# Nanobody design against a predicted HAD superfamily hydrolase from Lactobacillaceae

Target sequence: MLKNIIFDLDDTLLDFKRGEYEGLRDIFIAQGIKDLDKVFQTYNKINTQVWLQIENGHPAQPLLNTRFSDTLAQFGISADGGQLEKTYRAKLNQNYHVIPGAIELLDSLKQQNYQLIVGTNGVAKTQYARLQGAGLMPYFDDVFISEEIGYNKPNPQFFTHILKHGHHITRNNTVMVGDRLSADIQGAVNAALPNIWFNPRNEQSSTTIQPDYVAQNYHDMLTIITQNMS

Starting nanobody, numbered sequentially along the chain: QVQLQESGGGLVQAGGSLRLSCAASGISSVIFSMAWYRQTPGKQRERIAIILSSGRTYYVDSVKGRFTISRDDAKNTMYLQMNSLIPEDTAVYYCNLKALVGYKYKQFWGRGTQVTVSS

Co-folded model of the target and the binder:
């Protein structure tokens, strides 16, 4: 019987994309950019390549320090990429936007006595501050953050740590809920956990990563948890 | 350092009432929730009632309508009023507090208090 729900934070309960948009907009406007749509397209291409190199084992921070300067260079603007990266991070750390309906979902699940658990990749101080600032912390029975664990999703040791150190958490009574196929769903698959892909934007699924369930909104998610998996 | 002390347990006849108290000390941080758990021998500890910092309360079905969680901020004390007790309520009852300590999520437990309901 399902009793435990591990929630990812960013773009599952907290609106990372809104904070990203606002942070990028503010930086590019301050640099004199007029065509925000074009600069966002350029940034997204560059940022994707930066993350591919990070995933291939290159050091993250030197690469992250290049994405703003490389983007702006395509618009003829010379800028300090490291300083802009620092400015962007400060904006992201204060992003307390909650996805509409998230609090109602958590309230409904708590009313039905589910154990609610945070399972997030990130810097511990930042994720605790965002959970508190967004008003989500009181709903959670436990919090697991990759920096404190020493492993990131999709590494199965992230989930093995939760199973070992959480209160009465087993593969047979627990589901992973997240929006990222490559981290949340692949991580759950690697750890033999049931999973729900939160896909409100109807993004195309990977042919190699098959979620157990797909929820396009919190109503779907509540139905899956309470009727299909309990 | 945060410490929790339960009191009010004991022996009571079926149909009777008890009021458990949890006194909290050493609190210098933001509290998210306080809760009552119970555990019978050979079984896992079960959360039976919780009160959030917002004042919202939640109960498991087996105690709804019989148990009431409340908080007295003036005394830094949480209560569990247990009415219409049945022998199945016999357990060790634990107080739990969840709070932000520094920037980190932490939880704290009391040592437990025995409640025994005789038929």
């Amino acid at each position: 019987m399902l009793k435990n729900i591990i929630f990812d934070l960013d773009d599952t309960l907290l609106d990372f994309k809104r904070g990203e948009y606002e942070g990028l907009r503010d930086i590019f406007i301050a640099q004199g950019i007029k065509d925000l749509d074009k600069v966002f397209q350029t940034y997204n291409k560059i940022n994707t390549q930066v993350w591919l190199q990070i995933e291939n084992g290159h050091p993250a921070q030197p690469l992250l320090n290049t994405r703003f300067s490389d983007t702006l260079a395509q618009f003829g603007i010379s800028a300090d990429g490291g300083q802009l990266e620092k400015t962007y991070r400060a904006k992201l750390n204060q992003n307390y936007h909650v996805i509409p309906g998230a609090i109602e979902l958590l309230d409904s699940l708590k009313q039905q006595n589910y154990q609610l658990i945070v399972g997030t990749n990130g810097v511990a101080k930042t994720q605790y501050a965002r959970l508190q600032g967004a008003g989500l912390m009181p709903y959670f029975d436990d919090v697991f953050i990759s920096e404190e664990i020493g492993y990131n999703k999709p590494n199965p040791q992230f989930f093995t740590h939760i199973l070992k150190h959480g209160h009465h958490i087993t593969r047979n009574n627990t589901v992973m809920v997240g929006d990222r196929l490559s981290a949340d769903i692949q991580g759950a698959v690697n750890a033999a956990l049931p999973n729900i892909w939160f896909n409100p934007r109807n993004e195309q699924s990977s042919t190699t990563i098959q979620p157990d369930y797909v929820a396009q909104n919190y109503h779907d998610m509540l139905t899956i948890i309470t009727q299909n998996m309990s | 350092q945060v410490q929790l002390q339960e009191s009010g347990g004991g022996l009571v006849q079926a149909g009777g009432s008890l009021r458990l108290s949890c006194a909290a000390s050493g609190i210098s941080s933001v509290i998210f929730s306080m809760a009552w758990y119970r555990q019978t021998p050979g079984k896992q500890r079960e959360r039976i009632a919780i009160i959030l910092s917002s004042g919202r309360t939640y109960y498991v079905d087996s105690v709804k309508g019989r148990f009431t969680i409340s908080r007295d901020d003036a005394k830094n004390t949480m209560y569990l009023q247990m009415n219409s007790l049945i022998p199945e309520d016999t357990a060790v009852y634990y107080c739990n507090l969840k709070a932000l300590v520094g920037y980190k999520y932490k939880q704290f437990w009391g040592r437990g208090t025995q409640v025994t309901v005789s038929s």

All structures here are computed, and each effect reflects how a prediction model scores the interface rather than a measurement.

## Step 1: Y105E

Binder Y105, in CDR3, lies against target Y128, M137, D141, D142 and V143, and hydrogen bonds to the backbone of F140 and D141. Replacing it with glutamate is predicted to be neutral, so the starting design remains the parent sequence.

E105 keeps only the contact with M137, while binder K98 trades its packing on D141 for a hydrogen bond to that residue's backbone. The contacts do not explain why losing so much costs so little.

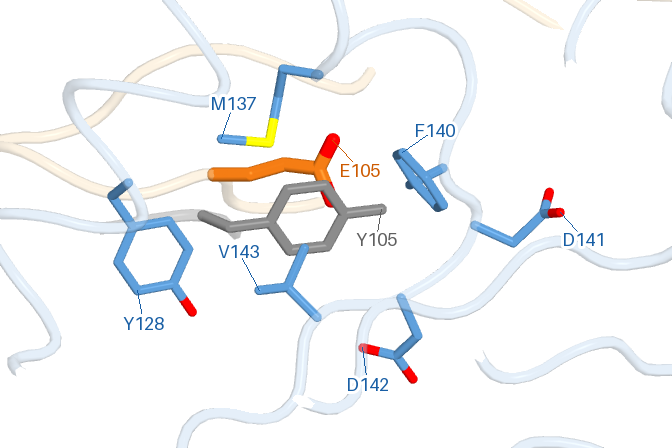
Y105E beside target Y128, M137 and F140 to V143, with the old side chain in gray, the new one in orange and target residues in blue. These views use one predicted model apiece and draw its polar contacts as dashes; the text follows the consensus of the predictions, so the two can differ.

## Step 2: S53N/Y58M

Both replacements are in CDR2. Binder S53 only grazes target P138, whereas Y58 hydrogen bonds to D107 and rests on the helical residues D107, K110 and Q111. The variant comes out far behind in the prediction and is dropped.

The model cannot place it on the target with confidence. Methionine lacks both the ring and the hydroxyl of tyrosine, which makes Y58M the likelier cause, but this step does not separate the two changes.

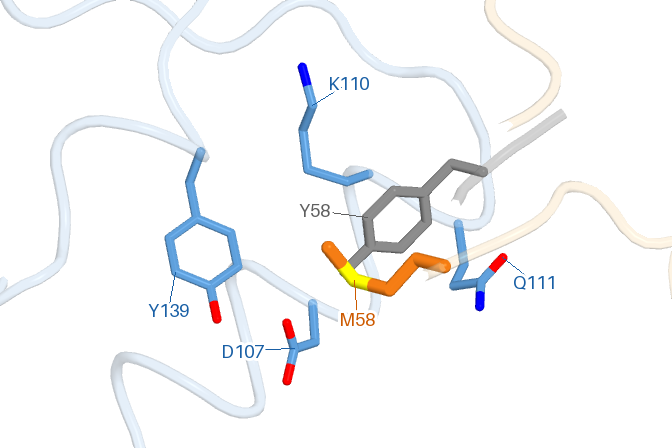
Y58M with target D107, K110, Q111 and Y139.

## Step 3: F32H/S53R

Binder F32, in CDR1, covers target Q132, M137 and P138, and S53 sits at the edge of the same proline. With histidine and arginine in their places, the nanobody is expected to be a much weaker binder, and the parent sequence stays.

No reliable complex is predicted. Histidine may be too polar for the methionine and proline surface, or arginine too bulky for its position.

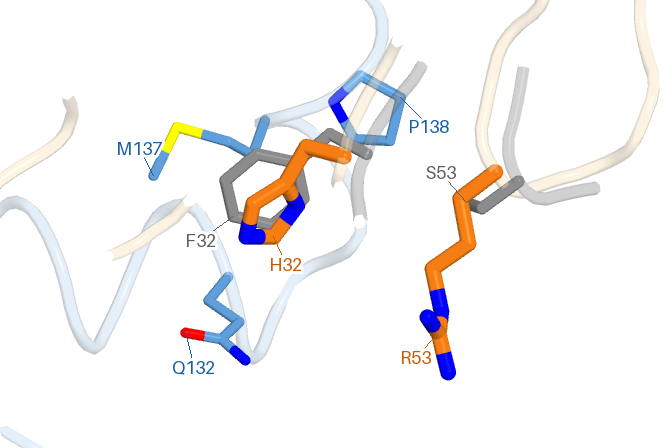
F32H/S53R with target Q132, M137 and P138.

## Step 4: Y58N

Here only binder Y58 changes, the residue that lies along target D107, K110 and Q111 and hydrogen bonds to D107. Asparagine is predicted to be strongly deleterious and is not kept.

Again there is no trustworthy pose, so a change at position 58 alone can unsettle the modelled complex. Asparagine can form hydrogen bonds, but probably lacks the reach and broad face that tyrosine presents to this helix.

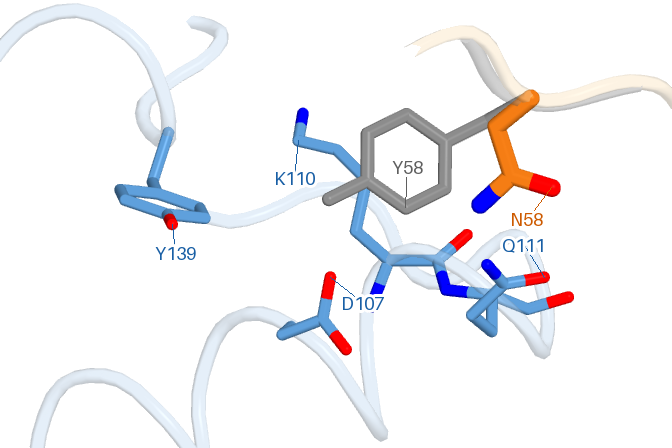
Y58N, laid onto the parent's pose, with target D107, K110, Q111 and Y139.

## Step 5: Y105F

This replacement removes the hydroxyl from binder Y105, which packs among target Y128, M137 and D141 to V143 and bonds to the backbone of F140 and D141. It is expected to enhance affinity, and the variant becomes the parent sequence.

F105 keeps all the packing without the hydrogen bonds. Elsewhere, binder R45 and W109 gain contact with target H167, while Q44 loses its hydrogen bond to H168 and Y58 its packing on D107. Burying the hydroxyl may have cost more than its bonds returned. Since glutamate was tolerated, a ring seems useful here without being essential.

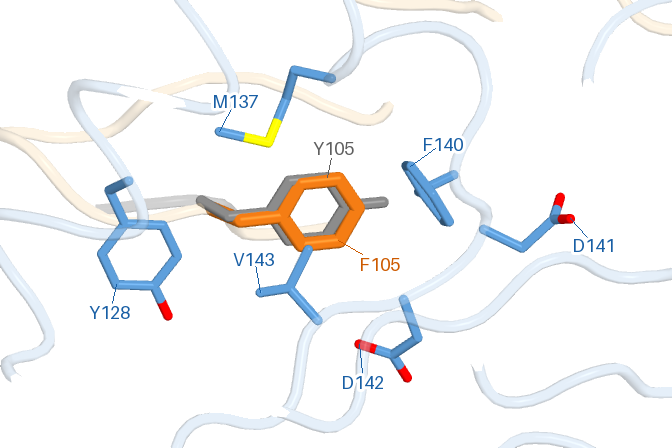
Y105F with target Y128, M137 and F140 to V143.

## Step 6: Y103G

Binder Y103, in CDR3, leans on target K125 and Y128 in a helix. Removing its side chain leaves the prediction about level, and the parent sequence is retained.

G103 makes only faint contact with Y128, and binder K104 loses a salt bridge to target E148. However, binder L100 now packs on Y128, the F105 backbone hydrogen bonds to it, and Q44 regains its bond to H168. These adjustments may offset the missing ring.

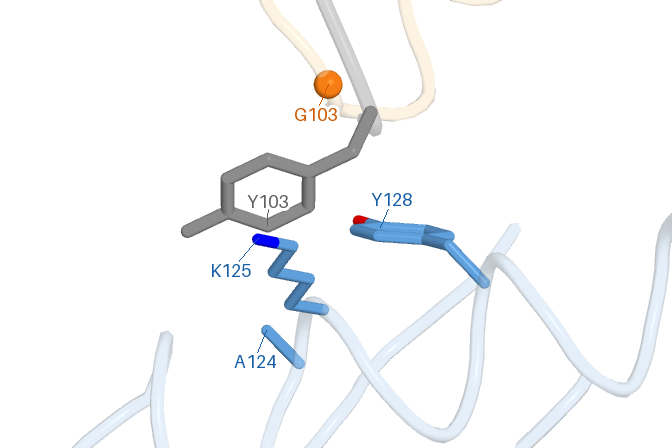
Y103G with target A124, K125 and Y128.

## Step 7: Y103D

Aspartate now takes the place of binder Y103 and its ring against target K125 and Y128. By the score, the variant is neither superior nor inferior, and it is not carried forward.

D103 just brushes Y128 and forms no salt bridge with K125. Binder K104 comes off Y128, and the bond from Q44 to H168 returns. Together with the glycine result, this suggests that the tyrosine contributes little overall.

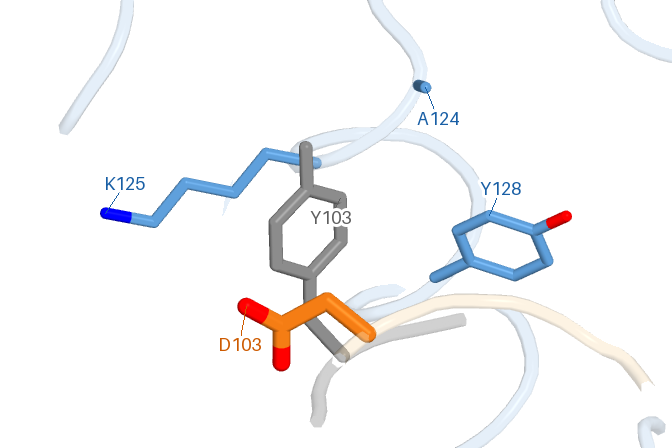
Y103D with target A124, K125 and Y128.

## Step 8: L52W

Binder L52, in CDR2, sits against target P138 and Y139. Tryptophan at this position is expected to reduce affinity sharply, so leucine stays.

The variant has no dependable predicted placement. Both side chains are hydrophobic, so size and shape are the likely problem: a space that fits leucine may not admit a rigid double ring.

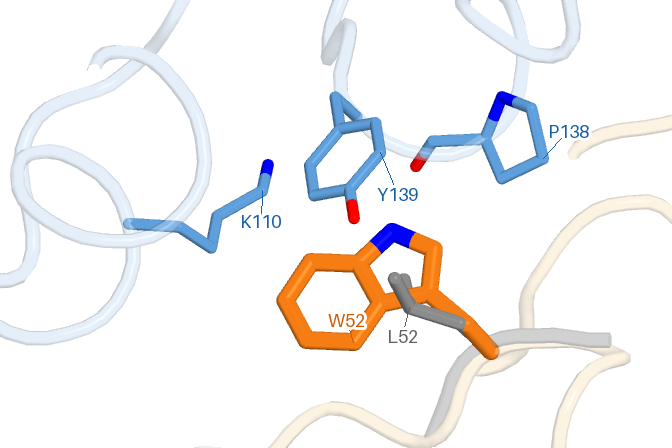
L52W, laid onto the parent's pose, with target K110, P138 and Y139.

## Step 9: F32G/L100F

In the current parent sequence, binder F32 packs on target M137 and P138, and L100 in CDR3 lightly touches Q132 and M137. The double replacement is far inferior by the score and is discarded.

G32 hardly reaches P138, while F100 spreads over Y128, Q132 and M137. Binder F105 loses contact with D141 and D142, and R45 with H167, although R47 gains a hydrogen bond to N113 and Y58 packs on D107 again. The new ring apparently cannot stand in for the old one, and it may itself disturb F105.

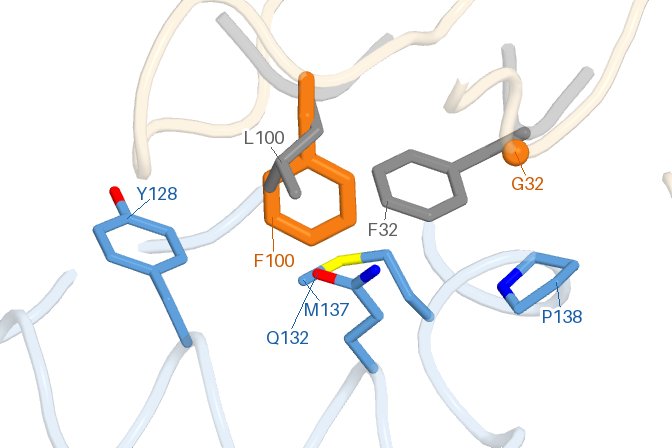
F32G/L100F with target Y128, Q132, M137 and P138.

## Step 10: R56N/Y103V

Binder R56, in CDR2, forms a salt bridge with target D107, and Y103 rests on K125 and Y128. Together these replacements are predicted to be deleterious, leaving the parent sequence unchanged.

N56 is only marginally in contact with D107 and Y139, as is V103 with Y128. Binder R45 and K104 lose their packing on H167 and Y128 respectively, while Q44 bonds to H168. Because position 103 tolerated glycine and aspartate, the short, uncharged N56 is the likelier cause, though valine is untested alone.

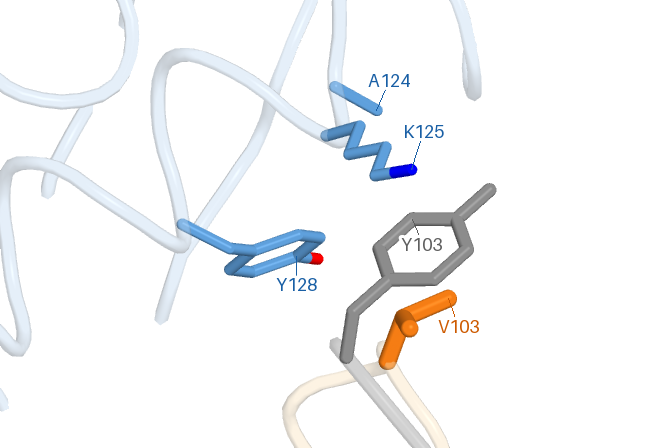
Y103V with target A124, K125 and Y128.

## Step 11: R56K/Q107K

Binder R56 pairs with target D107, and binder Q107, in CDR3, hydrogen bonds to target D142 on a strand. With lysine at both positions, the design is expected to be a stronger binder and becomes the parent sequence.

K56 gives up the salt bridge and hydrogen bonds to target Y139, while binder K107 forms a salt bridge with D142. Binder W109 leaves H167. The new charge pair beside F105 is a plausible source of the gain, but neither replacement is isolated. The salt bridge at position 56 appears dispensable in this combination.

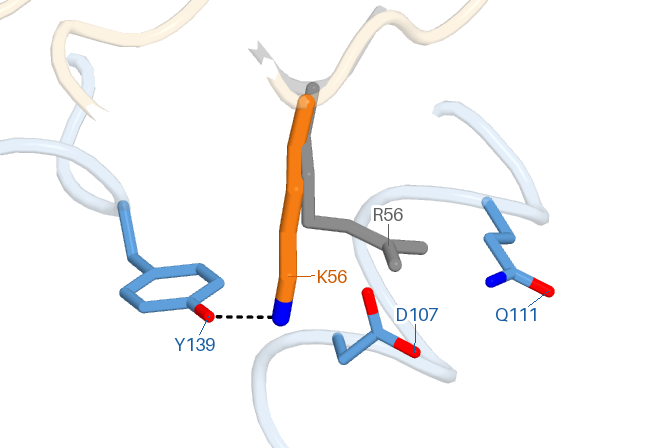
R56K with target D107, Q111 and Y139.

## Step 12: F32I

The ring of binder F32 spans target Q132, M137 and P138. Isoleucine comes out behind in the prediction and is not adopted.

I32 holds M137 and P138 but no longer reaches Q132, and a new salt bridge from binder K98 to D141 does not make up the difference. Hydrophobicity alone seems insufficient. A broad nonpolar ring probably fits best, consistent with the variants carrying histidine or glycine here.

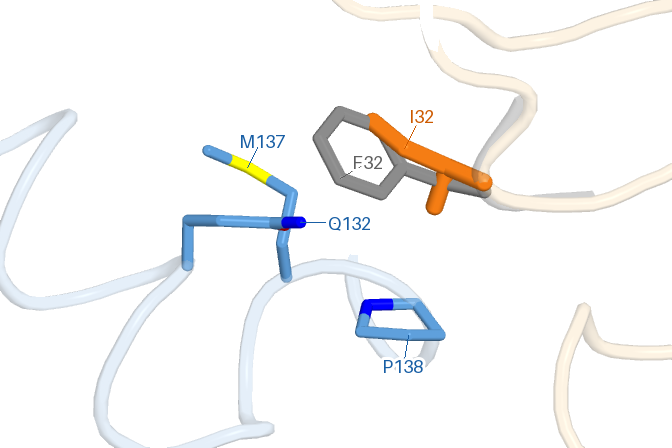
F32I with target Q132, M137 and P138.

## Step 13: S53N/K106R

Binder S53 lies at the fringe of target P138, and K106 in CDR3 has no persistent target contact. The pair is predicted to have essentially no effect, and the parent sequence stands.

N53 likewise only skims P138, and R106 finds no stable partner. This tolerance of asparagine further implicates Y58M in step 2, although the background differs.

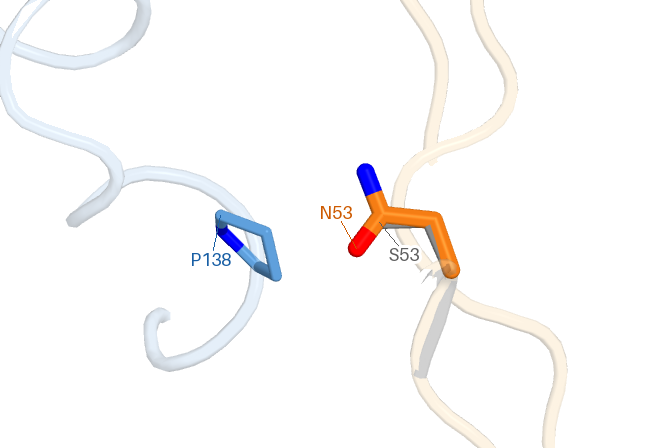
S53N with target P138.

## Step 14: K104F

Binder K104, in CDR3, packs on target Y128 and forms a salt bridge with E148. Phenylalanine is expected to reduce affinity, so the lysine is kept.

F104 touches both residues but cannot pair with the glutamate's charge. Binder Y103 also slips off Y128, and F105 off D141. The salt bridge disappeared without penalty in step 6, so the disturbed neighbours may matter as much as the lost charge.

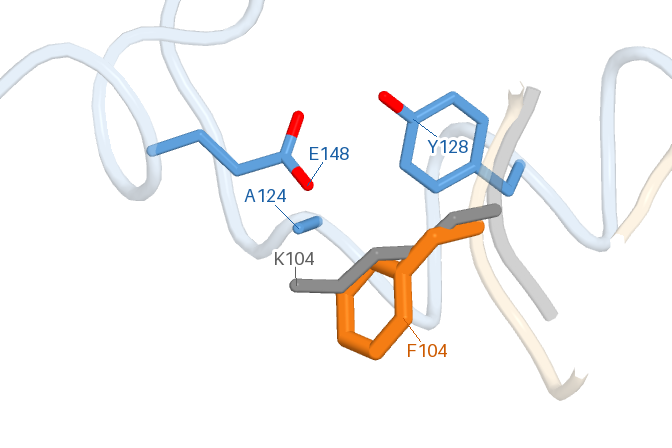
K104F with target A124, Y128 and E148.

## Step 15: Y58S/L100N

Binder Y58 hydrogen bonds to target D107 and lies on K110 and Q111, while L100 packs on Q132. The variant with two smaller polar residues is inferior by the score and is set aside.

S58 bonds to the K110 backbone and still contacts Q111, but loses D107, and N100 scarcely meets Q132. New contacts from binder R47 to N113, K56 to D107 and K98 to D141 do not compensate. Reduced packing at either replaced position could be responsible.

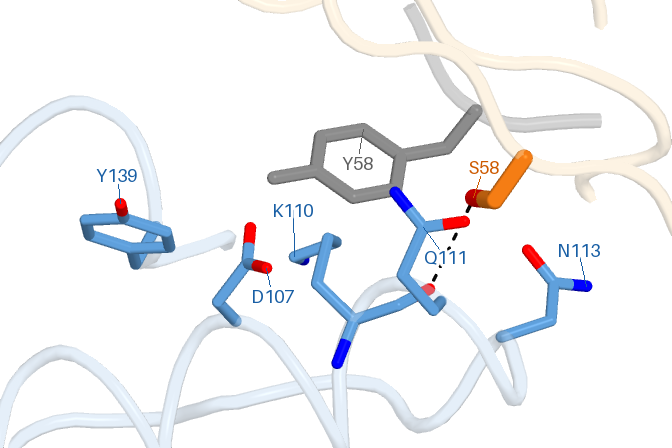
Y58S with target D107, K110, Q111, N113 and Y139.

## Step 16: Y58K

Lysine replaces binder Y58, with its hydrogen bond to target D107 and its packing on K110 and Q111. This is predicted to be severely deleterious, and the parent sequence is unchanged.

The model finds no convincing binding arrangement. Lysine could in principle pair with D107, but it would also bring positive charge near target K110. As uncharged replacements also fared poorly, loss of the tyrosine's shape and hydroxyl is the simpler explanation.

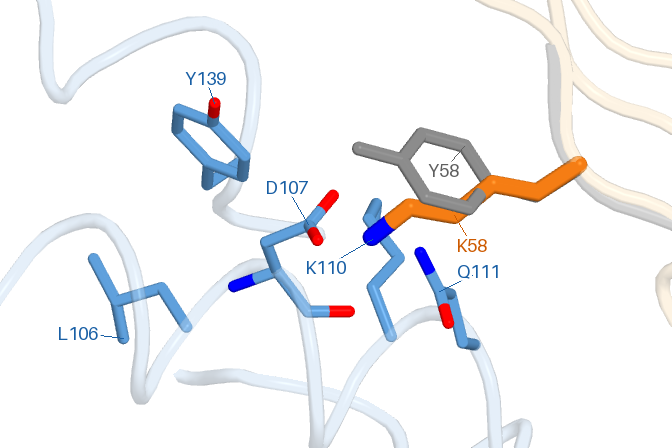
Y58K, laid onto the parent's pose, with target L106, D107, K110, Q111 and Y139.

## Final design: R56K/Y105F/Q107K

The best design combines the replacements from steps 5 and 11. It comes out far ahead of the start in the prediction, with a confidently modelled interface.

Final sequence: QVQLQESGGGLVQAGGSLRLSCAASGISSVIFSMAWYRQTPGKQRERIAIILSSGKTYYVDSVKGRFTISRDDAKNTMYLQMNSLIPEDTAVYYCNLKALVGYKFKKFWGRGTQVTVSS

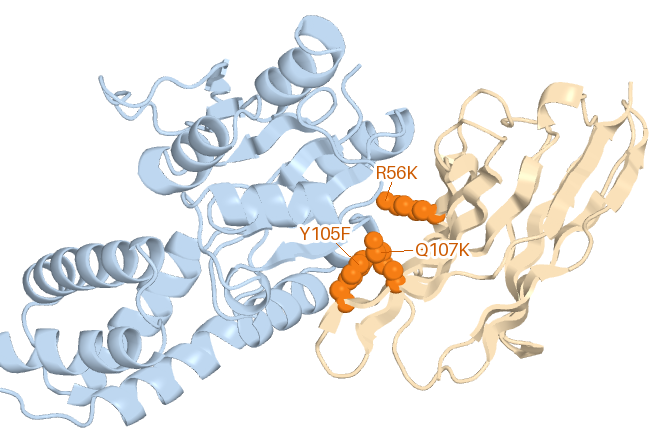
The final complex, with the target in pale blue, the binder in pale orange and side chains that differ from the start as orange spheres.

## What the target wants from a binder

The predictions favor three aromatic residues on the binder: F32 over target Q132, M137 and P138, Y58 along D107, K110 and Q111, and F105 between Y128, M137 and D141 to V143. At position 105, phenylalanine does better than tyrosine or glutamate. Position 52 suits leucine against P138 and Y139.

Positive side chains complement the target's acidic residues: binder R47 pairs with D141, K104 with E148, and K107 with D142. The R47 pairing is untested, and K107 is favored only together with K56, which bonds to Y139.

Binder position 103 tolerates glycine or aspartate, and modest changes at 53 and 106 appear harmless. The predictions argue against replacing F32 or Y58, putting tryptophan at 52, or exchanging K104 for phenylalanine.